Nanobody variants against an HNH endonuclease

Target HNH endonuclease: MKKEDRLKIYRKYDGHCAYCGKSIEYKDMQVDHLVPKNRGCYSRWSDKEGKFVVSHGDDSMENYMPSCRSCNLRKRDMSLEQFRSEITRQAKGLLNGKASFQVKMSLAYGLIEEHFDRQIEFYFEKFK

Starting nanobody, numbered sequentially along the chain: QVQLQESGGGLVQSGGSLRLSCAASRNIYSIPRRGWYRQAPGNQRELVASITAAERTNYVDSVKGRFTISRDIAENTVYLQMNSLNPEDTAVYYCKGETVYYGIRYSYWGKGTQVTVSS

Predicted complex (target, then binder):
Amino acid sequence: MKKEDRLKIYRKYDGHCAYCGKSIEYKDMQVDHLVPKNRGCYSRWSDKEGKFVVSHGDDSMENYMPSCRSCNLRKRDMSLEQFRSEITRQAKGLLNGKASFQVKMSLAYGLIEEHFDRQIEFYFEKFK
Amino acid sequence: QVQLQESGGGLVQSGGSLRLSCAASRNIYSIPRRGWYRQAPGNQRELVASITAAERTNYVDSVKGRFTISRDIAENTVYLQMNSLNPEDTAVYYCKGETVYYGIRYSYWGKGTQVTVSS
């Protein structure tokens, strides 16, 4: 990837991770495919070719997303909607079974609240 | 704790130039958004210039055309090039940095560097 294109991706959301919105350093930025190229692709019927073809994400700037390492590692193979659901699933996992003391006390004293009915909204979806 | 380190201040004659630098420590947080503020004795601290990660800049009117804020992404350093200095620019110059960490916005300040412009 050209350095100029990498800088363009970095500036796309003002140096924030496209997903969680945290500030990232340029050197630490991961470039993610919003629609995956190799995994999370799907077969679709092509009228032009008269057969099923595999639909992939492309290498356009529109499909390139700046990401922090954590979001990139977690999403890597997922569609956007799978990733959205995974975040909620992970959060619910904090409350299943034997919650840690930190989670228990934070809930007990109202320092955190669960809001699992919220739709996850990624930073890029809110970015103007 | 994250530290912003200013350098490049000093004494300069009127009409001269200085270049201030603001480096971020390699510690916990990325701080791509930065600004320069200044405070002269008896005055409130005022914004001089700011720069975003996307390199969008903003300047107070009194320094437009004379000062230039820029960023070196490779060195994680923000600069303030100050040209055509006059005695009214005498102040302590502070670097402010802003970061977002999991939905929370944090601000950090450097210790400041003295700029003195003699007549």

All structures were modelled, and every effect on binding is a prediction drawn from them rather than a measurement.

1. The first variant carried Val100Phe in the binder's CDR3. The starting design had no reliable placement on the target, so Val100 had no assignable contacts. The variant scored below the start and was dropped. Its placement was just as uncertain, leaving no structural explanation for the cost of the aromatic ring.

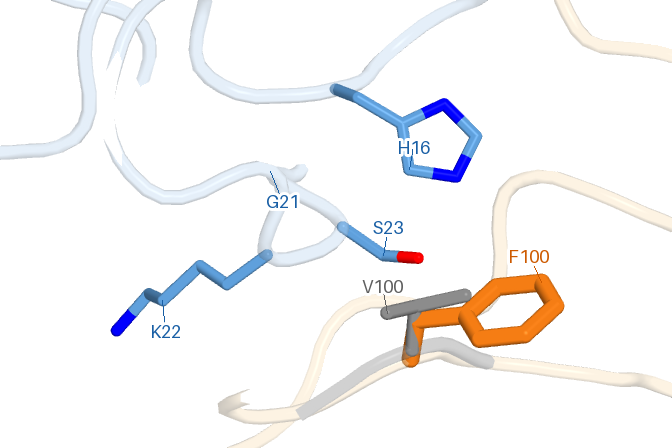
Val100Phe near target His16, Gly21, Lys22 and Ser23, with the old side chain in gray, the new one in orange and target residues in blue. The close-ups each come from a single predicted structure, whose polar contacts are dashed; some don't hold up in repeat predictions, and the text doesn't count them.

2. Ile28Lys replaced a hydrophobic CDR1 residue, again with no known partners, by a positively charged one. It was predicted to bind better and became the running best. The nanobody now had a defined pose, although Lys28 made no consistent contact with the target, so the contacts did not explain the gain.

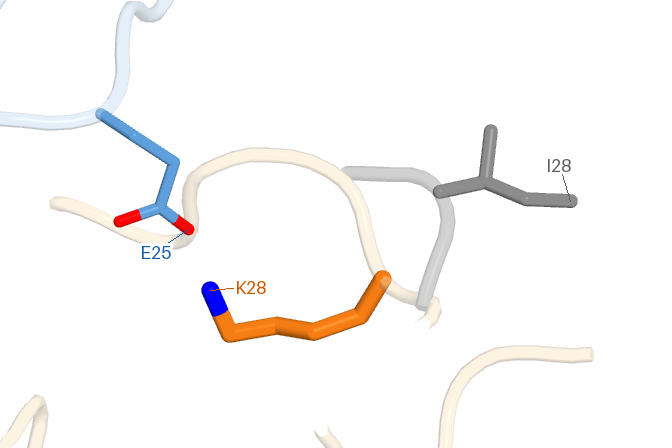
Ile28Lys near target Glu25, with the old binder superimposed on the new pose.

3. Ser30Asp altered a CDR1 residue that lay against target Ser23, Ile24 and Glu25 and hydrogen-bonded to the Ile24 backbone. The modelled interface deteriorated sharply, and the swap was discarded. The pose became unreliable. Aspartate may have been too large for this close approach, and its charge would sit poorly beside target Glu25.

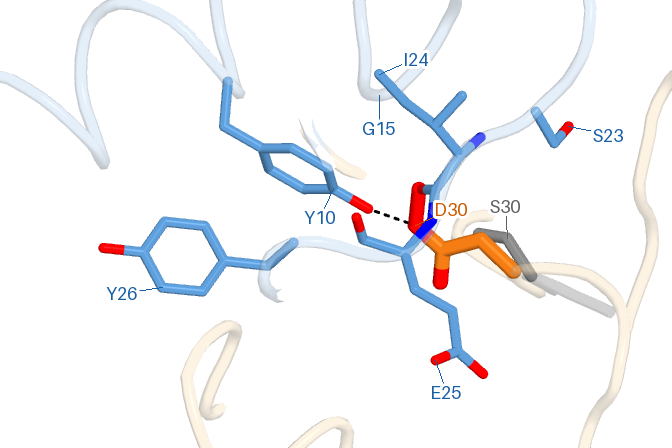
Ser30Asp among target Tyr10, Gly15, Ser23, Ile24, Glu25 and Tyr26.

4. Pro32Val changed the CDR1 proline that rested on target Ser23. The swap was predicted to weaken binding and was not kept. The model no longer placed the nanobody with confidence. Proline restricts backbone rotation, so it may have held the loop in a shape that valine could not maintain.

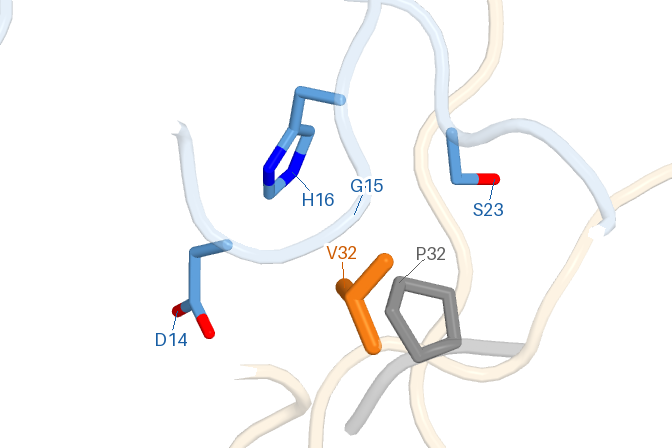
Pro32Val near target Asp14, Gly15, His16 and Ser23.

5. Ser30Leu/Tyr101Asp replaced the serine lying along target Ser23 to Glu25 and a CDR3 tyrosine that grazed target Lys22. This variant scored far below the running best, which stayed in place. No dependable pose remained. Crowding by leucine would fit the earlier aspartate result, but the two swaps could not be separated.

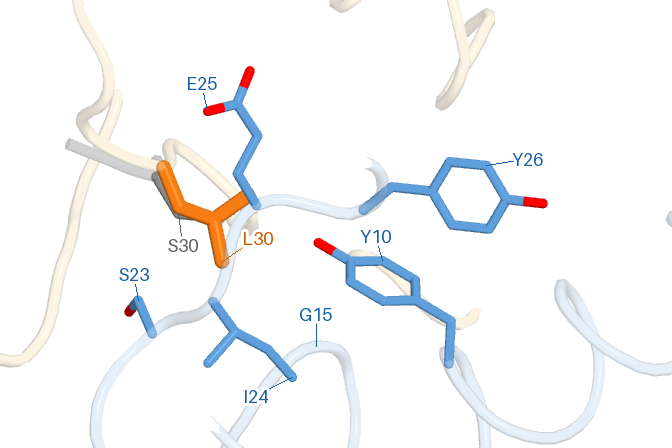
Ser30Leu among target Tyr10, Gly15, Ser23, Ile24, Glu25 and Tyr26.

6. Arg56Asp reversed the charge of a CDR2 residue that formed a salt bridge with target Asp14. The swap was predicted to be tolerated but brought no advantage and was not adopted. Asp56 had no persistent partner, and binder Ala54 also stopped packing against Asp14. The salt bridge apparently contributed little, as is common for ion pairs exposed to water.

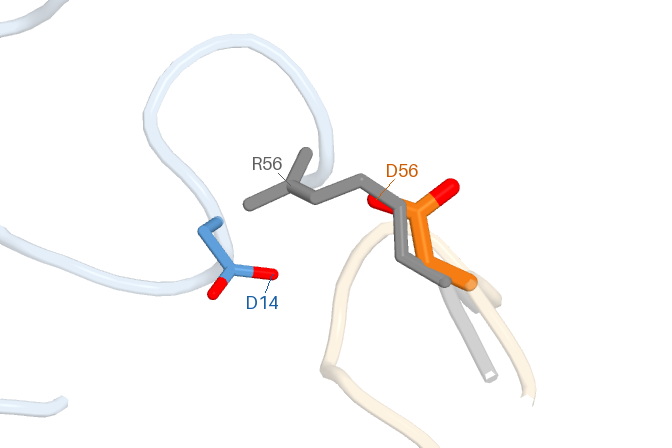
Arg56Asp near target Asp14.

7. Ser30Gly removed the side chain that met target Ser23 to Glu25 and bonded to the Ile24 backbone. The modelled interface improved, making this the running best. Gly30 only brushed those residues, and binder Ala54 lost its packing on target Asp14. However, binder Arg26 now lay against target Glu25 and formed salt bridges with Glu25 and Asp28. Glycine's small size and flexibility probably let CDR1 settle so that the arginine reached this acidic patch.

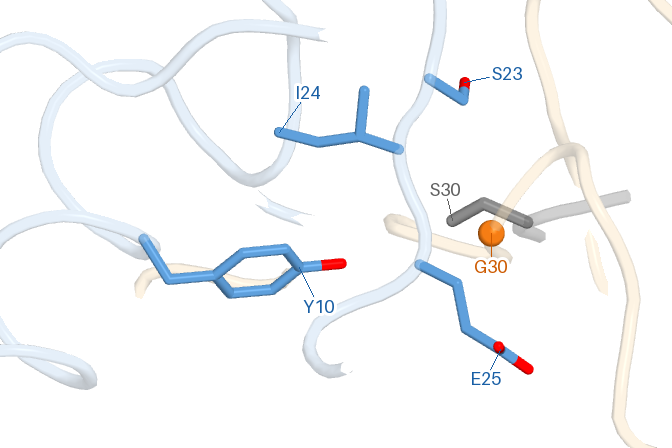
Ser30Gly near target Tyr10, Ser23, Ile24 and Glu25.

8. Val100Thr put a hydroxyl on a CDR3 residue whose backbone hydrogen-bonded to both the backbone and side chain of target Ser23. The variant scored level with the running best, and valine stayed. Thr100 made the same bonds, as expected for a similarly shaped residue interacting through its main chain.

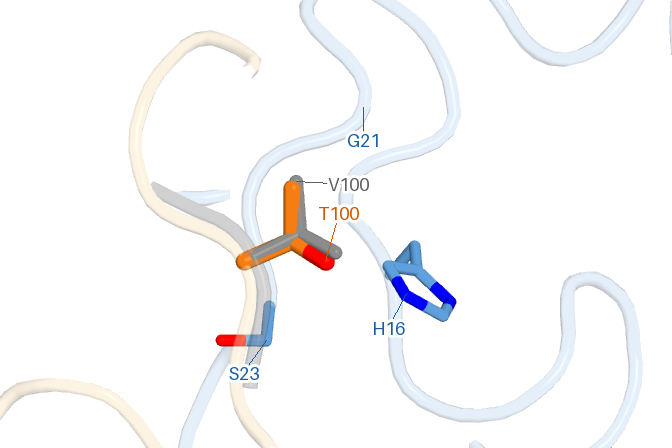
Val100Thr near target His16, Gly21 and Ser23.

9. Ile31Leu/Tyr101Trp changed a CDR1 residue with no regular target contact and the CDR3 tyrosine, which by now packed against target Lys22. The pair was predicted to be advantageous, and both swaps entered the running best. Leu31 still had no stable partner and Trp101 only skimmed Lys22, while binder Arg26 gained packing on target Lys27. The benefit may have been an indirect adjustment of the loops and could not be assigned to either swap.

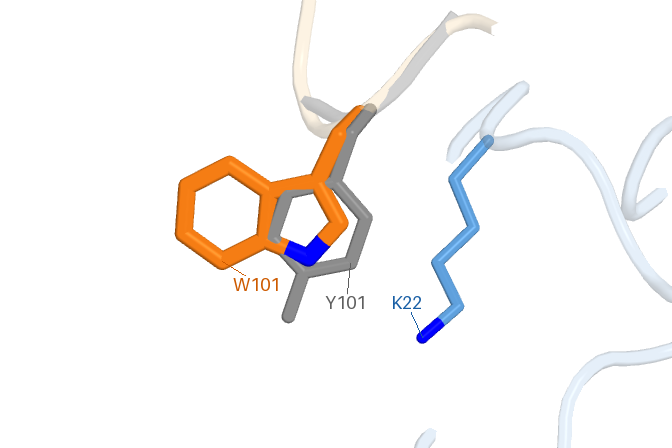
Tyr101Trp beside target Lys22.

10. Tyr102Glu replaced the CDR3 ring that lay on target Cys20 and Lys22. The variant was predicted to bind worse and was set aside. Glu102 made no lasting contact, even with the oppositely charged Lys22. Binder Tyr29 gained a backbone hydrogen bond to target Ser23, but Val100 lost its main-chain pairing with Ser23 and Pro32 left target Gly15. The ring probably helped seat CDR3 through packing that a charge could not replace.

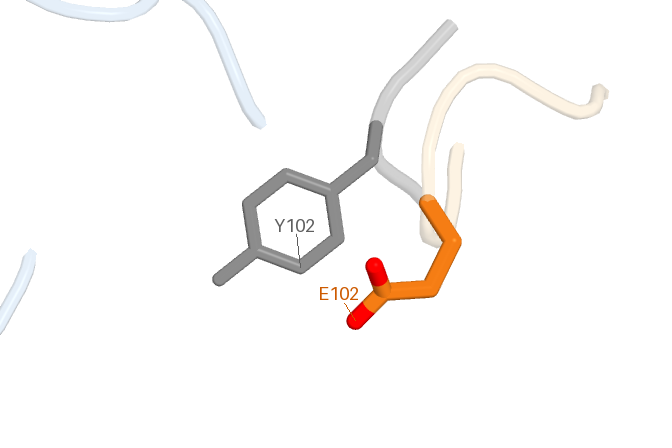
Tyr102Glu, with the old binder superimposed on the new pose and no target residue near enough to be drawn.

11. Pro32Ala/Tyr102Trp altered the proline, now packed against target Gly15, His16 and Ser23, and the tyrosine on target Cys20 and Lys22. Together the swaps were predicted to weaken binding, and neither was retained. Ala32 made only glancing contact with target Asp14 to His16 and Ser23, and Trp102 found no steady partner. Binder Arg26 also left target Lys27, and Thr99 lost a hydrogen bond to target Ser23. Either swap could have been responsible, since both positions lost packing.

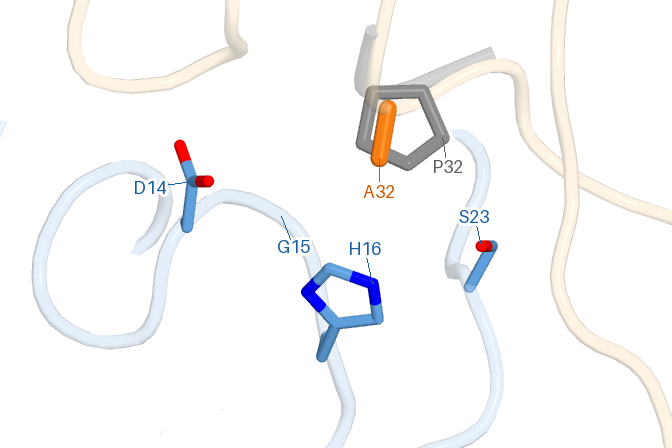
Pro32Ala near target Asp14, Gly15, His16 and Ser23.

12. Ala53Arg enlarged a CDR2 residue that packed against target Tyr10 and Asp14 and hydrogen-bonded to Asp14 through its backbone. The swap was predicted to be severely damaging and was rejected. The nanobody lost its defined placement. Although arginine could in principle pair with Asp14, there was probably room for little more than a methyl group.

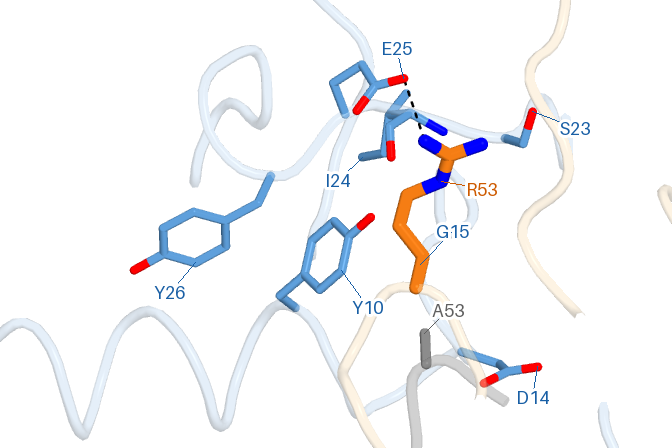
Ala53Arg among target Tyr10, Asp14, Gly15, Ser23, Ile24, Glu25 and Tyr26.

13. Gly30Ala/Ala53Phe enlarged both the glycine skirting target Ser23 to Glu25 and the alanine against target Tyr10 and Asp14. The modelled interface deteriorated greatly, leaving the running best unchanged. The pose was again uncertain. Crowding by phenylalanine would agree with the arginine result, but the effect of Ala30 was not isolated.

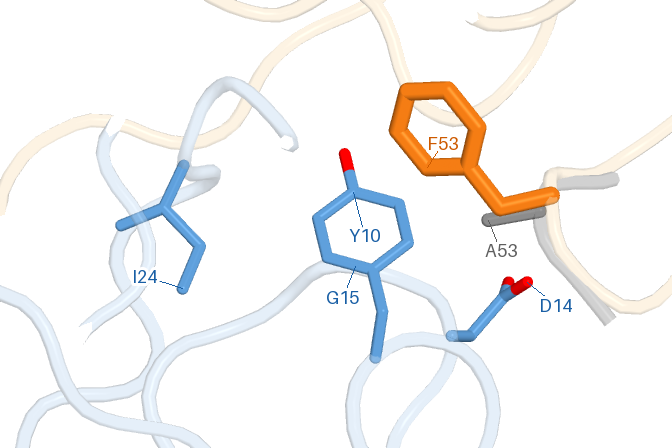
Ala53Phe among target Tyr10, Asp14, Gly15 and Ile24.

14. Tyr29Phe/Thr52Leu removed hydroxyls from a CDR1 tyrosine lightly touching target Ser23 to Glu25 and a CDR2 threonine hydrogen-bonded to target Asp14. The variant scored below the running best and went no further. Phe29 paired its backbone with that of target Ile24, while Leu52 merely packed on Asp14. Binder Ala54 and Glu55 gained packing on target Asp14 and Arg11, respectively, and Arg26 left target Lys27. Facing a carboxylate with leucine instead of a hydroxyl was a plausible cost, though neither swap was tested alone.

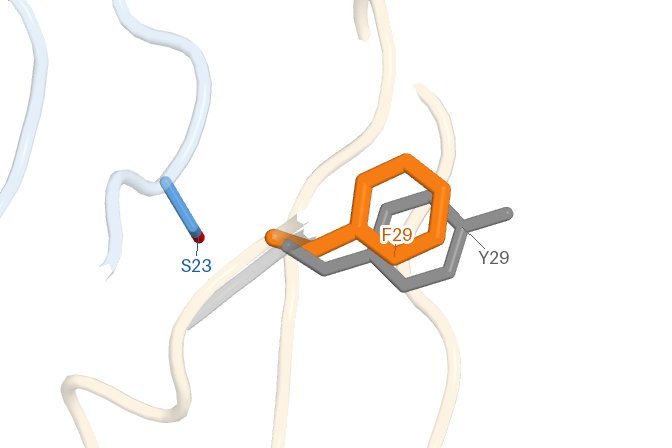
Tyr29Phe near target Ser23.

15. Asn27Tyr changed a CDR1 residue whose backbone hydrogen-bonded to target Glu25. The variant was predicted to bind far worse, and asparagine remained. Tyr27 kept that bond, but binder Arg26 lost its salt bridge to Glu25 and its packing on target Lys27, and framework Ala74 left target Tyr26. The large ring probably displaced neighbouring parts of the binder.

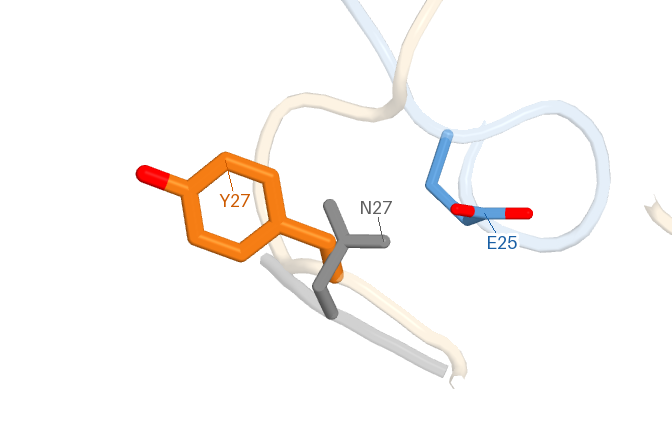
Asn27Tyr near target Glu25.

16. Val100Asn placed an amide side chain on the CDR3 residue whose backbone bonded to target Ser23. The swap was predicted to strengthen binding and was carried forward. Asn100 kept those bonds and added packing on target His16, and binder Tyr29 gained a backbone hydrogen bond to Ser23. Binder Pro32 and Ala53 lost packing on target Gly15 and Tyr10, respectively, and Thr99 lost its bond to Ser23. Asparagine may have suited His16 by reaching further than valine or threonine without the bulk of phenylalanine.

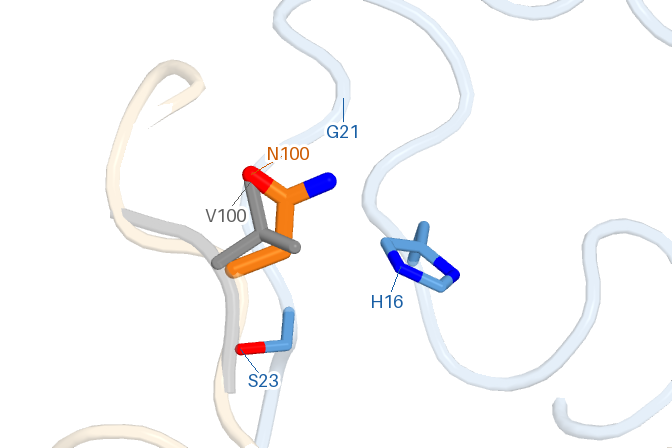
Val100Asn near target His16, Gly21 and Ser23.

The best design overall carried Ile28Lys/Ser30Gly/Ile31Leu/Val100Asn/Tyr101Trp. It scored far above the start, and its interface was modelled with confidence.

Final nanobody: QVQLQESGGGLVQSGGSLRLSCAASRNKYGLPRRGWYRQAPGNQRELVASITAAERTNYVDSVKGRFTISRDIAENTVYLQMNSLNPEDTAVYYCKGETNWYGIRYSYWGKGTQVTVSS

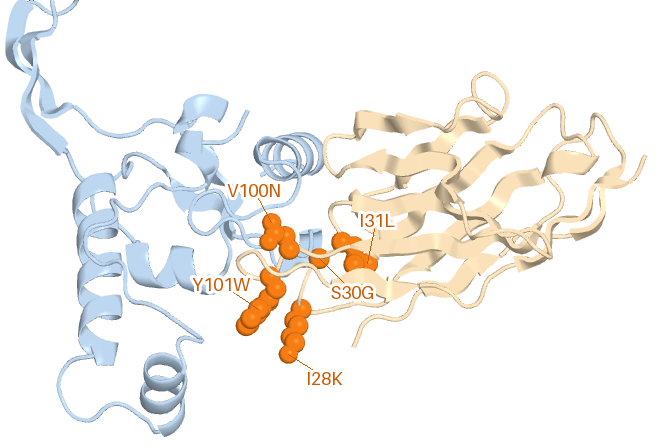
The final complex, with the target in pale blue, the binder in pale orange and side chains that differ from the start as orange spheres.

The predictions favored a binder that laid its backbone along the target's Ser23 to Glu25 loop, with hydrogen bonds from binder Asn27, Tyr29 and Asn100. On one side, Arg26 supplied a positive charge for target Glu25 and Asp28. On the other, Pro32 and Asn100 packed on target His16, and the Tyr102 ring covered target Cys20 and Lys22. In CDR2, the Thr52 hydroxyl and the backbones of Ala53 and Ala54 bonded to target Asp14, while Glu55 paired with target Arg11. Framework Ile73 packed on target Leu7, Tyr10, Arg11 and Tyr26, and Ala74 on Tyr26, although neither was varied.

Close fit appeared to matter more than adding opposite charges. The models favored glycine at binder position 30, alanine at 53, proline at 32, tyrosine at 102 and asparagine at 27 and 100. Lys28 and the Leu31/Trp101 pair were also preferred, despite little direct contact. The predictions argued against bulky side chains at 27, 30, 53 and 100, acidic ones at 30 and 102, and replacing Pro32.